Engineer: The target is the CdiI immunity protein domain-containing protein from Pseudomonas.

Target sequence: MLKHPFLNKPYQPKFRHFLSPFDIYDREETLGEIFTTYNINHKRDREKLIKKYIIDKSTDLNYRHRKLLVDTLGDALEDETYDFSQALNQAPGFYCSLPWGWSDMEDPRGFFEDIYRMTNEWWKDDLQKASLEDPSTW

Starting minibinder: SIGERLHRLFKKAKKRLKEYGLDADKAQKYYIETTDVVPDDYPNGISDEAFNELERDLMEHIDRKYREKLRREGQ

Structure prediction before any mutation:
């Protein structure tokens, strides 16, 4: 049973956990101000944000955690009817205060596609290593 | 309320990260992923004992990160 990175519980990731680095609660004047310098509707700015805050900041995730988390996003993307704008709003069990205007971003599915593509690119070796193992042994 | 307890845990975790010279921005990840466990594992409410276990797990994790930092710096 693969354990959660910081809780003594099974790891059951959800793809919206990719958004936690962008939570501006209690850091509006610092990180929140930095995010206002980006245009979330620009592909290049999306890529910079994903690289700096998701890819480079996922240091608590080992290769098995990364595989399971990425797979939840891959599964969500296979559902062509899923409205990814839903993942940008707070809900019971997900209290993330996204930067101003992000809940109204253009093409929210495209943003999550970029996260999926970039995690598969930057974590390629880790994901390949995990794919050679049987998750039932974790 | 559970929301108030989780908020206090978030503040406690953030404070400890700062005291240790660790990245206090990790507190958001800790808060979000801990709050996300509660409705899944405790759909009818969480006992004081179960909440205290979540808190202990998180604070022990932060303490381990600090010990790892000290080992790297002391070589």
């Amino acid at each position: 049973m693969l354990k959660h990175p910081f809780l003594n519980k099974p790891y059951q990731p959800k793809f919206r956990h990719f958004l936690s680095p962008f939570d501006i609660y209690d850091r509006e004047e610092t990180l929140g101000e930095i995010f206002t310098t980006y245009n979330i509707n620009h592909k290049r700015d999306r890529e910079k944000l994903i690289k700096k805050y998701i890819i480079d900041k996922s240091t608590d995730l080992n290769y098995r955690h990364r595989k399971l988390l990425v797979d939840t996003l891959g599964d969500a993307l296979e559902d062509e009817t899923y409205d990814f704008s839903q993942a940008l709003n707070q809900a019971p069990g997900f209290y993330c205060s996204l930067p101003w205007g992000w809940s109204d971003m253009e093409d929210p599915r495209g943003f999550f596609e970029d996260i999926y593509r970039m995690t598969n690119e930057w974590w390629k070796d880790d994901l390949q290593k995990a794919s050679l193992e049987d998750p039932s042994t974790w | 309320s559970i929301g108030e307890r989780l908020h206090r845990l978030f503040k406690k975790a953030k404070k400890r990260l700062k005291e240790y010279g660790l990245d206090a921005d990790k507190a958001q990840k800790y808060y979000i992923e801990t709050t996300d466990v509660v409705p899944d594992d405790y759909p009818n409410g969480i006992s004081d004992e179960a909440f205290n276990e979540l808190e202990r797990d998180l604070m022990e994790h932060i303490d381990r990160k600090y010990r790892e930092k000290l080992r790297r710096e002391g070589q």

All structures and binding effects here come from computation, not measurement.

What does K29R/D57L do to the binder?

Analyst: It is predicted to be very harmful. In helix 2, R29 leaves target F6 for S20. In helix 3, L57 still rests against target L7 and N8, but leucine cannot make the aspartate's hydrogen bond to the N8 backbone. Either loss could matter.

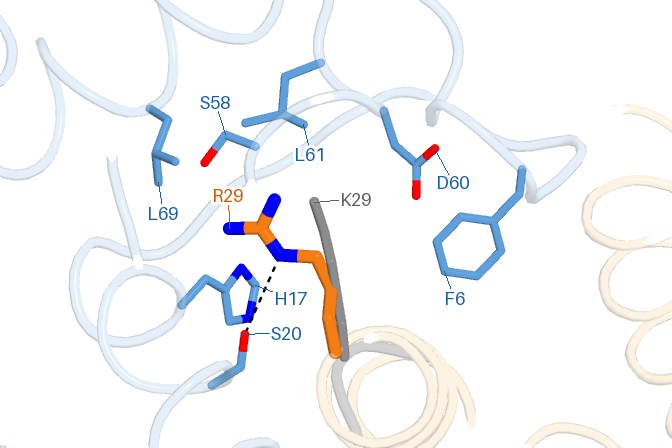
K29R near target F6, S20 and D60, with the old side chain gray, the new one orange and target residues blue. Dashes in these pictures mark polar contacts in a single prediction; the text follows the consensus of the predictions, so the two can differ.

Engineer: How about E33H/H61F?

Analyst: That mutant is predicted to bind much more weakly. H33 loses the glutamate's hydrogen bond to target H4 and its contact with H17. In helix 3, F61 stays against target F6 but has no polar group to bond with the P5 backbone. Ring contacts may be a poor substitute for those bonds.

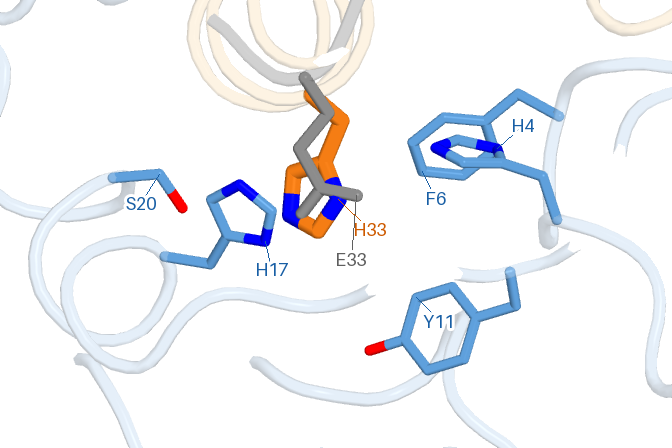
E33H beside target H4, F6 and H17.

Engineer: And D25G/E33Q?

Analyst: It underperforms badly in silico. Q33 keeps the hydrogen bond to target H4, though it lacks the charge. Glycine at binder position 25 removes a salt bridge to target R27 and may also loosen helix 2.

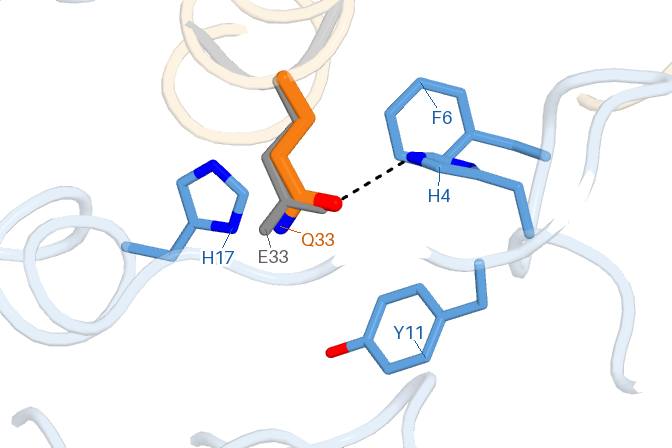
E33Q with target H4, F6 and H17.

Engineer: What happens with Q28N/L58F?

Analyst: The pair is predicted to destabilize the complex. N28 keeps the glutamine's contacts and adds a hydrogen bond to target D23, while F58 meets target F6 as leucine does. Those contacts don't explain the decline, although binder V37 and L54 both lose touch with target K9.

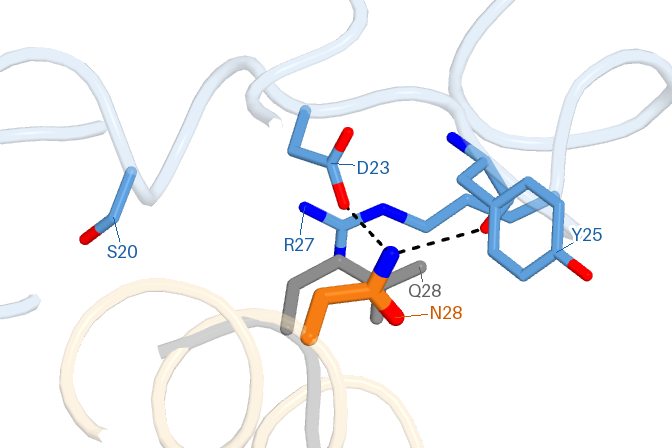
Q28N among target D23, Y25 and R27.

Engineer: What about K11L/L54G?

Analyst: Much weaker binding is predicted. L11, in helix 1, cannot form the lysine's salt bridge to target D26. G54, in helix 3, has no side chain to cover target L7 and K9, and binder Y42 also lets go of K9.

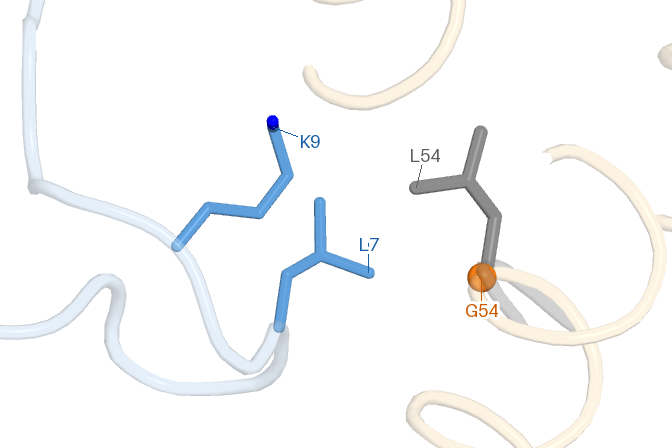
L54G next to target L7 and K9.

Engineer: How does F10Y/I32Y fare?

Analyst: It is predicted to be harmful. Y10 retains target D26 but loses the neighbouring Y25 ring. Binder I32 nestles among target S20, D23, F94 and C96, whereas the larger tyrosine reaches L19 and gives up F94. Both mutations therefore sacrifice contact with an aromatic residue.

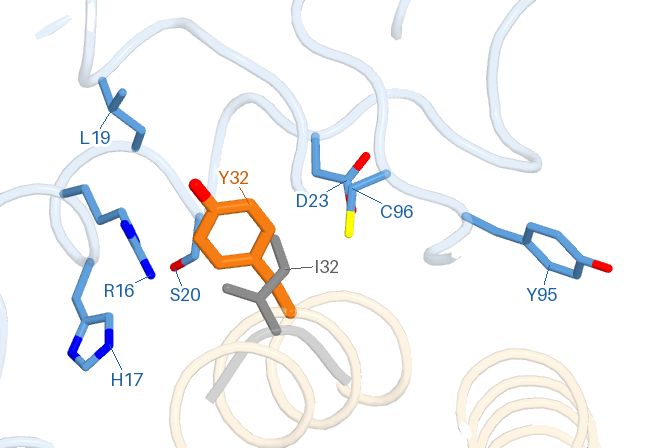
I32Y with target L19, S20, D23 and C96.

Engineer: And I32K/D57H?

Analyst: This is predicted to destabilize the complex severely. The mutant has no reliable modelled placement, so its contacts are unknown. Lysine would bring charge to the site by target F94 and C96, and histidine might disturb the bond to the target's N8 backbone, but both are inferences.

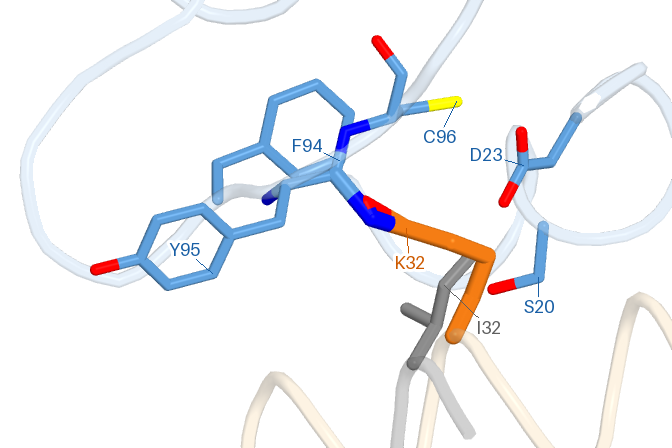
I32K near target S20, D23, F94 and C96.

Engineer: What does G3E/Q28H give?

Analyst: It is predicted to bind more tightly, and becomes the parent sequence. In helix 1, E3 reaches target Y95, where glycine has no consistent partner. H28 stays against target R27 and trades a hydrogen bond to the Y25 backbone for one to target D23. Binder Y31 also meets target Y95, and binder D36 gains backbone hydrogen bonds with target K14 and G93. Neither mutation can be credited alone.

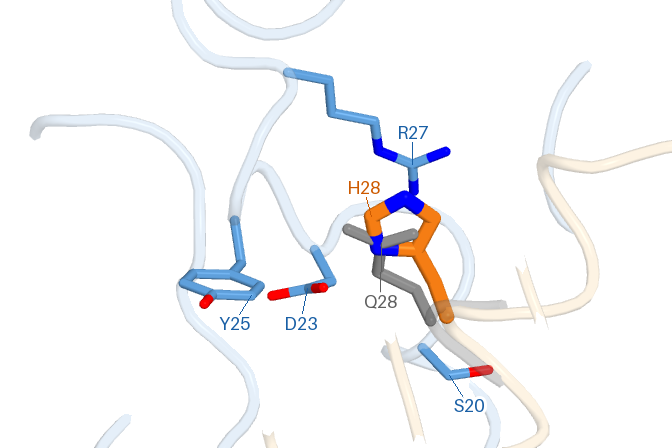
Q28H beside target D23, Y25 and R27.

Engineer: From that parent sequence, what about H28E/D57S?

Analyst: The combination is predicted to be very harmful, and no dependable bound arrangement emerges. Glutamate would place a negative charge where histidine bonds to the acidic target D23, so repulsion is plausible. Serine may also be too short to reproduce the aspartate's hold on target L7 and N8.

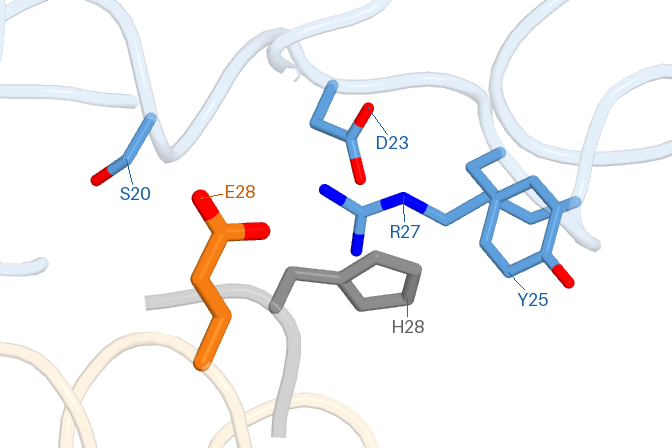
H28E laid onto the earlier design's pose, near target D23, Y25 and R27.

Engineer: How does I32T/D57Q compare?

Analyst: In silico, it underperforms by a wide margin. Q57 preserves the contacts with target L7 and N8, backbone bond included. T32 keeps target S20 and F94 and picks up H17, but loses D23 and C96. The smaller, more polar threonine may fill this site less well, though its effect isn't isolated.

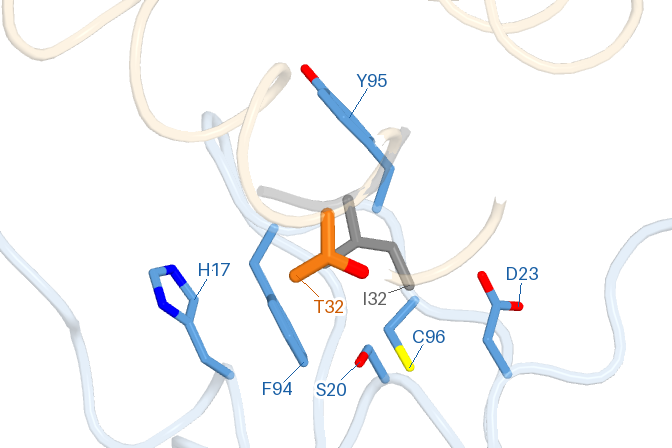
I32T among target H17, S20, D23, F94 and C96.

Engineer: And F10P/D25Y?

Analyst: That mutant is predicted to bind far more weakly, and its position on the target is unresolved. Proline removes the ring that lies against target Y25 and D26, and could kink helix 1. Tyrosine at binder position 25 cannot supply the charge that pairs with target R27.

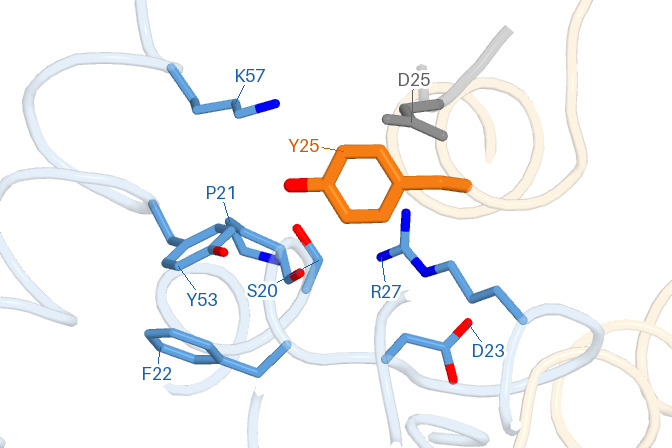
D25Y laid onto the earlier design's pose, near target R27, Y53 and K57.

Engineer: What comes of K26Q/K29Q?

Analyst: It is predicted to stabilize the complex, and carries forward as the parent sequence. Q26 gives up a salt bridge to target D60 and only grazes that loop, while Q29 keeps target F6 and leaves D60. Meanwhile binder D23 and D25 gain salt bridges to target K57, and binder L6 meets target Y95. Removing positive charge from helix 2 may make it a better neighbour for K57.

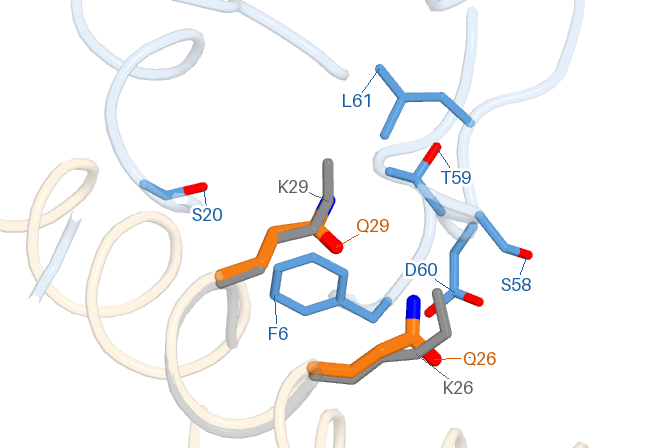
K26Q and K29Q with target F6, S58, T59 and D60.

Engineer: What about L6W/T34I?

Analyst: It is predicted to be strongly harmful. The bulky W6 scarcely reaches target Y95, which leucine rests against, and position 34 in helix 2 switches from target L7 to F6. The whole binder shifts, and its F10 loses target Y25 and D26. The added bulk may not fit the previous arrangement.

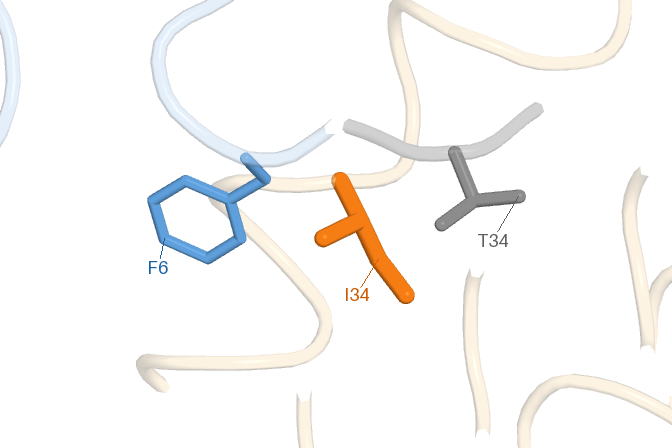
T34I beside target F6, with the old binder laid onto the new pose.

Engineer: And Q26K/T34I?

Analyst: This one underperforms the parent sequence in silico. K26 recovers its salt bridge to target D60 and bonds to the K57 backbone, but binder D25 loses its bridge to K57. I34 keeps target L7 and adds F6. That fits a cost for positive charge at position 26, although T34I could also be responsible.

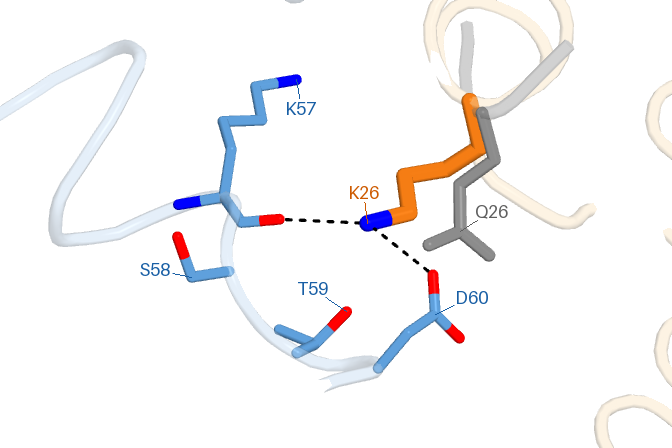
Q26K alongside target K57, S58, T59 and D60.

Engineer: How does Y30I/L54Y do?

Analyst: A large destabilization of the complex is predicted. Binder Y30, in helix 2, lays its ring against target F6 and hydrogen bonds to D60, whereas isoleucine just brushes F6 and cannot make that bond. Y54 contacts target L7 instead of K9. The salt bridges to target K57 disappear too.

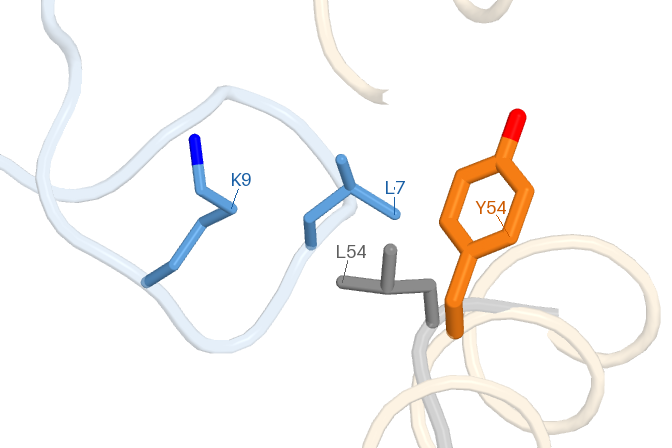
L54Y near target L7 and K9.

Engineer: What does Q26R/E33M do?

Analyst: It is predicted to bind more weakly. R26 bonds to target S58 and pairs with D60, yet binder D23 and D25 lose target K57, much as D25 does with lysine at 26. M33 lies along target H4, P5 and F6, but loses H17 and bonds to H4 only through the backbone.

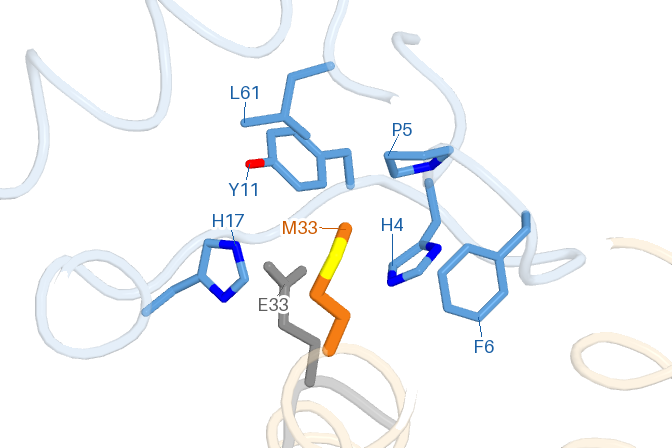
E33M with target H4, P5, F6 and H17.

Engineer: And F10W/L54F?

Analyst: The pair is predicted to be very harmful. W10 finds no lasting contact in place of the phenylalanine's with target Y25 and D26. F54 leaves target K9 and only skims L7 and N8. Both larger side chains engage less, suggesting that shape matters more here than hydrophobic bulk.

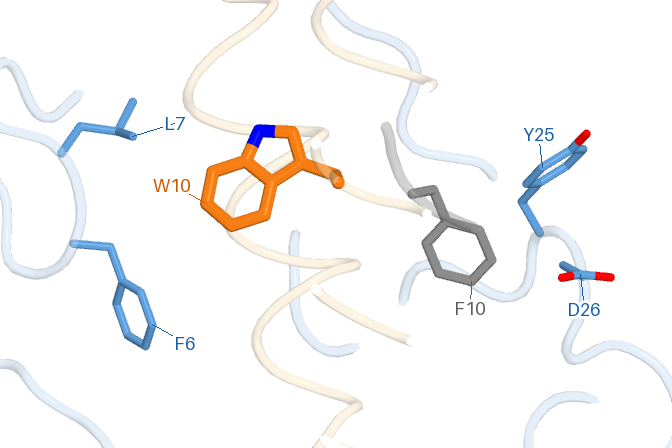
F10W with target F6, L7, Y25 and D26.

Engineer: Which design comes out best overall?

Analyst: The one carrying G3E/K26Q/Q28H/K29Q. It far outperforms the starting binder in silico, and its interface is predicted with confidence.

Final sequence: SIEERLHRLFKKAKKRLKEYGLDADQAHQYYIETTDVVPDDYPNGISDEAFNELERDLMEHIDRKYREKLRREGQ

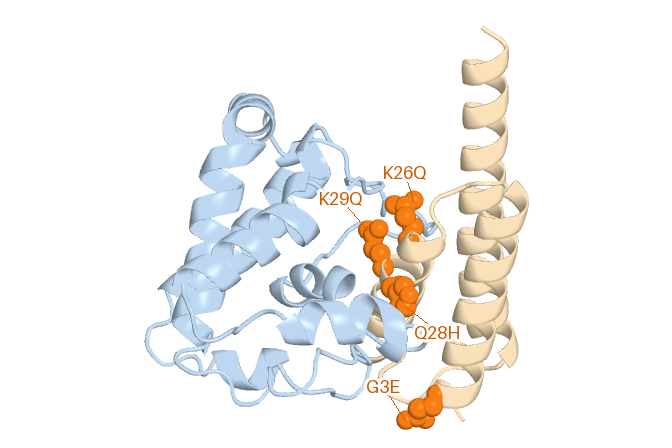
The final complex, with the target pale blue, the binder pale orange and the side chains that differ from the start as orange spheres.

Engineer: So what does this target want from a binder?

Analyst: The predictions favor an interface centred on helix 2, with acidic side chains facing the target's basic ones. Binder D23 and D25 pair with target K57, and D25 also with R27. Binder D36, D40 and D41 engage the patch of target K14, R16 and K9, though no mutant tests them. Neutral glutamines are favored at binder positions 26 and 29, histidine at 28 between target D23 and R27, isoleucine at 32 against target F94 and C96, and glutamate at 33 beside target H4 and H17.

Around that centre, binder Y30, L58 and H61 gather on target F6, with Y30 and H61 adding hydrogen bonds. Binder D57 holds the target's N8 backbone. Moderately sized hydrophobic residues suit the flanks: binder L6 on target Y95, binder F10 on target Y25, and binder L54 on target K9. Binder E3 is retained but has no consistent contact in the final model.

The predictions disfavor positive charge at binder position 26, an acid at 28, loss of the acids at 25, 33 or 57, and larger rings at 6, 10, 32 or 54. Introducing glycine or proline into the contacting helices also fares poorly. Since every mutant changes two residues, each single-position preference remains an inference.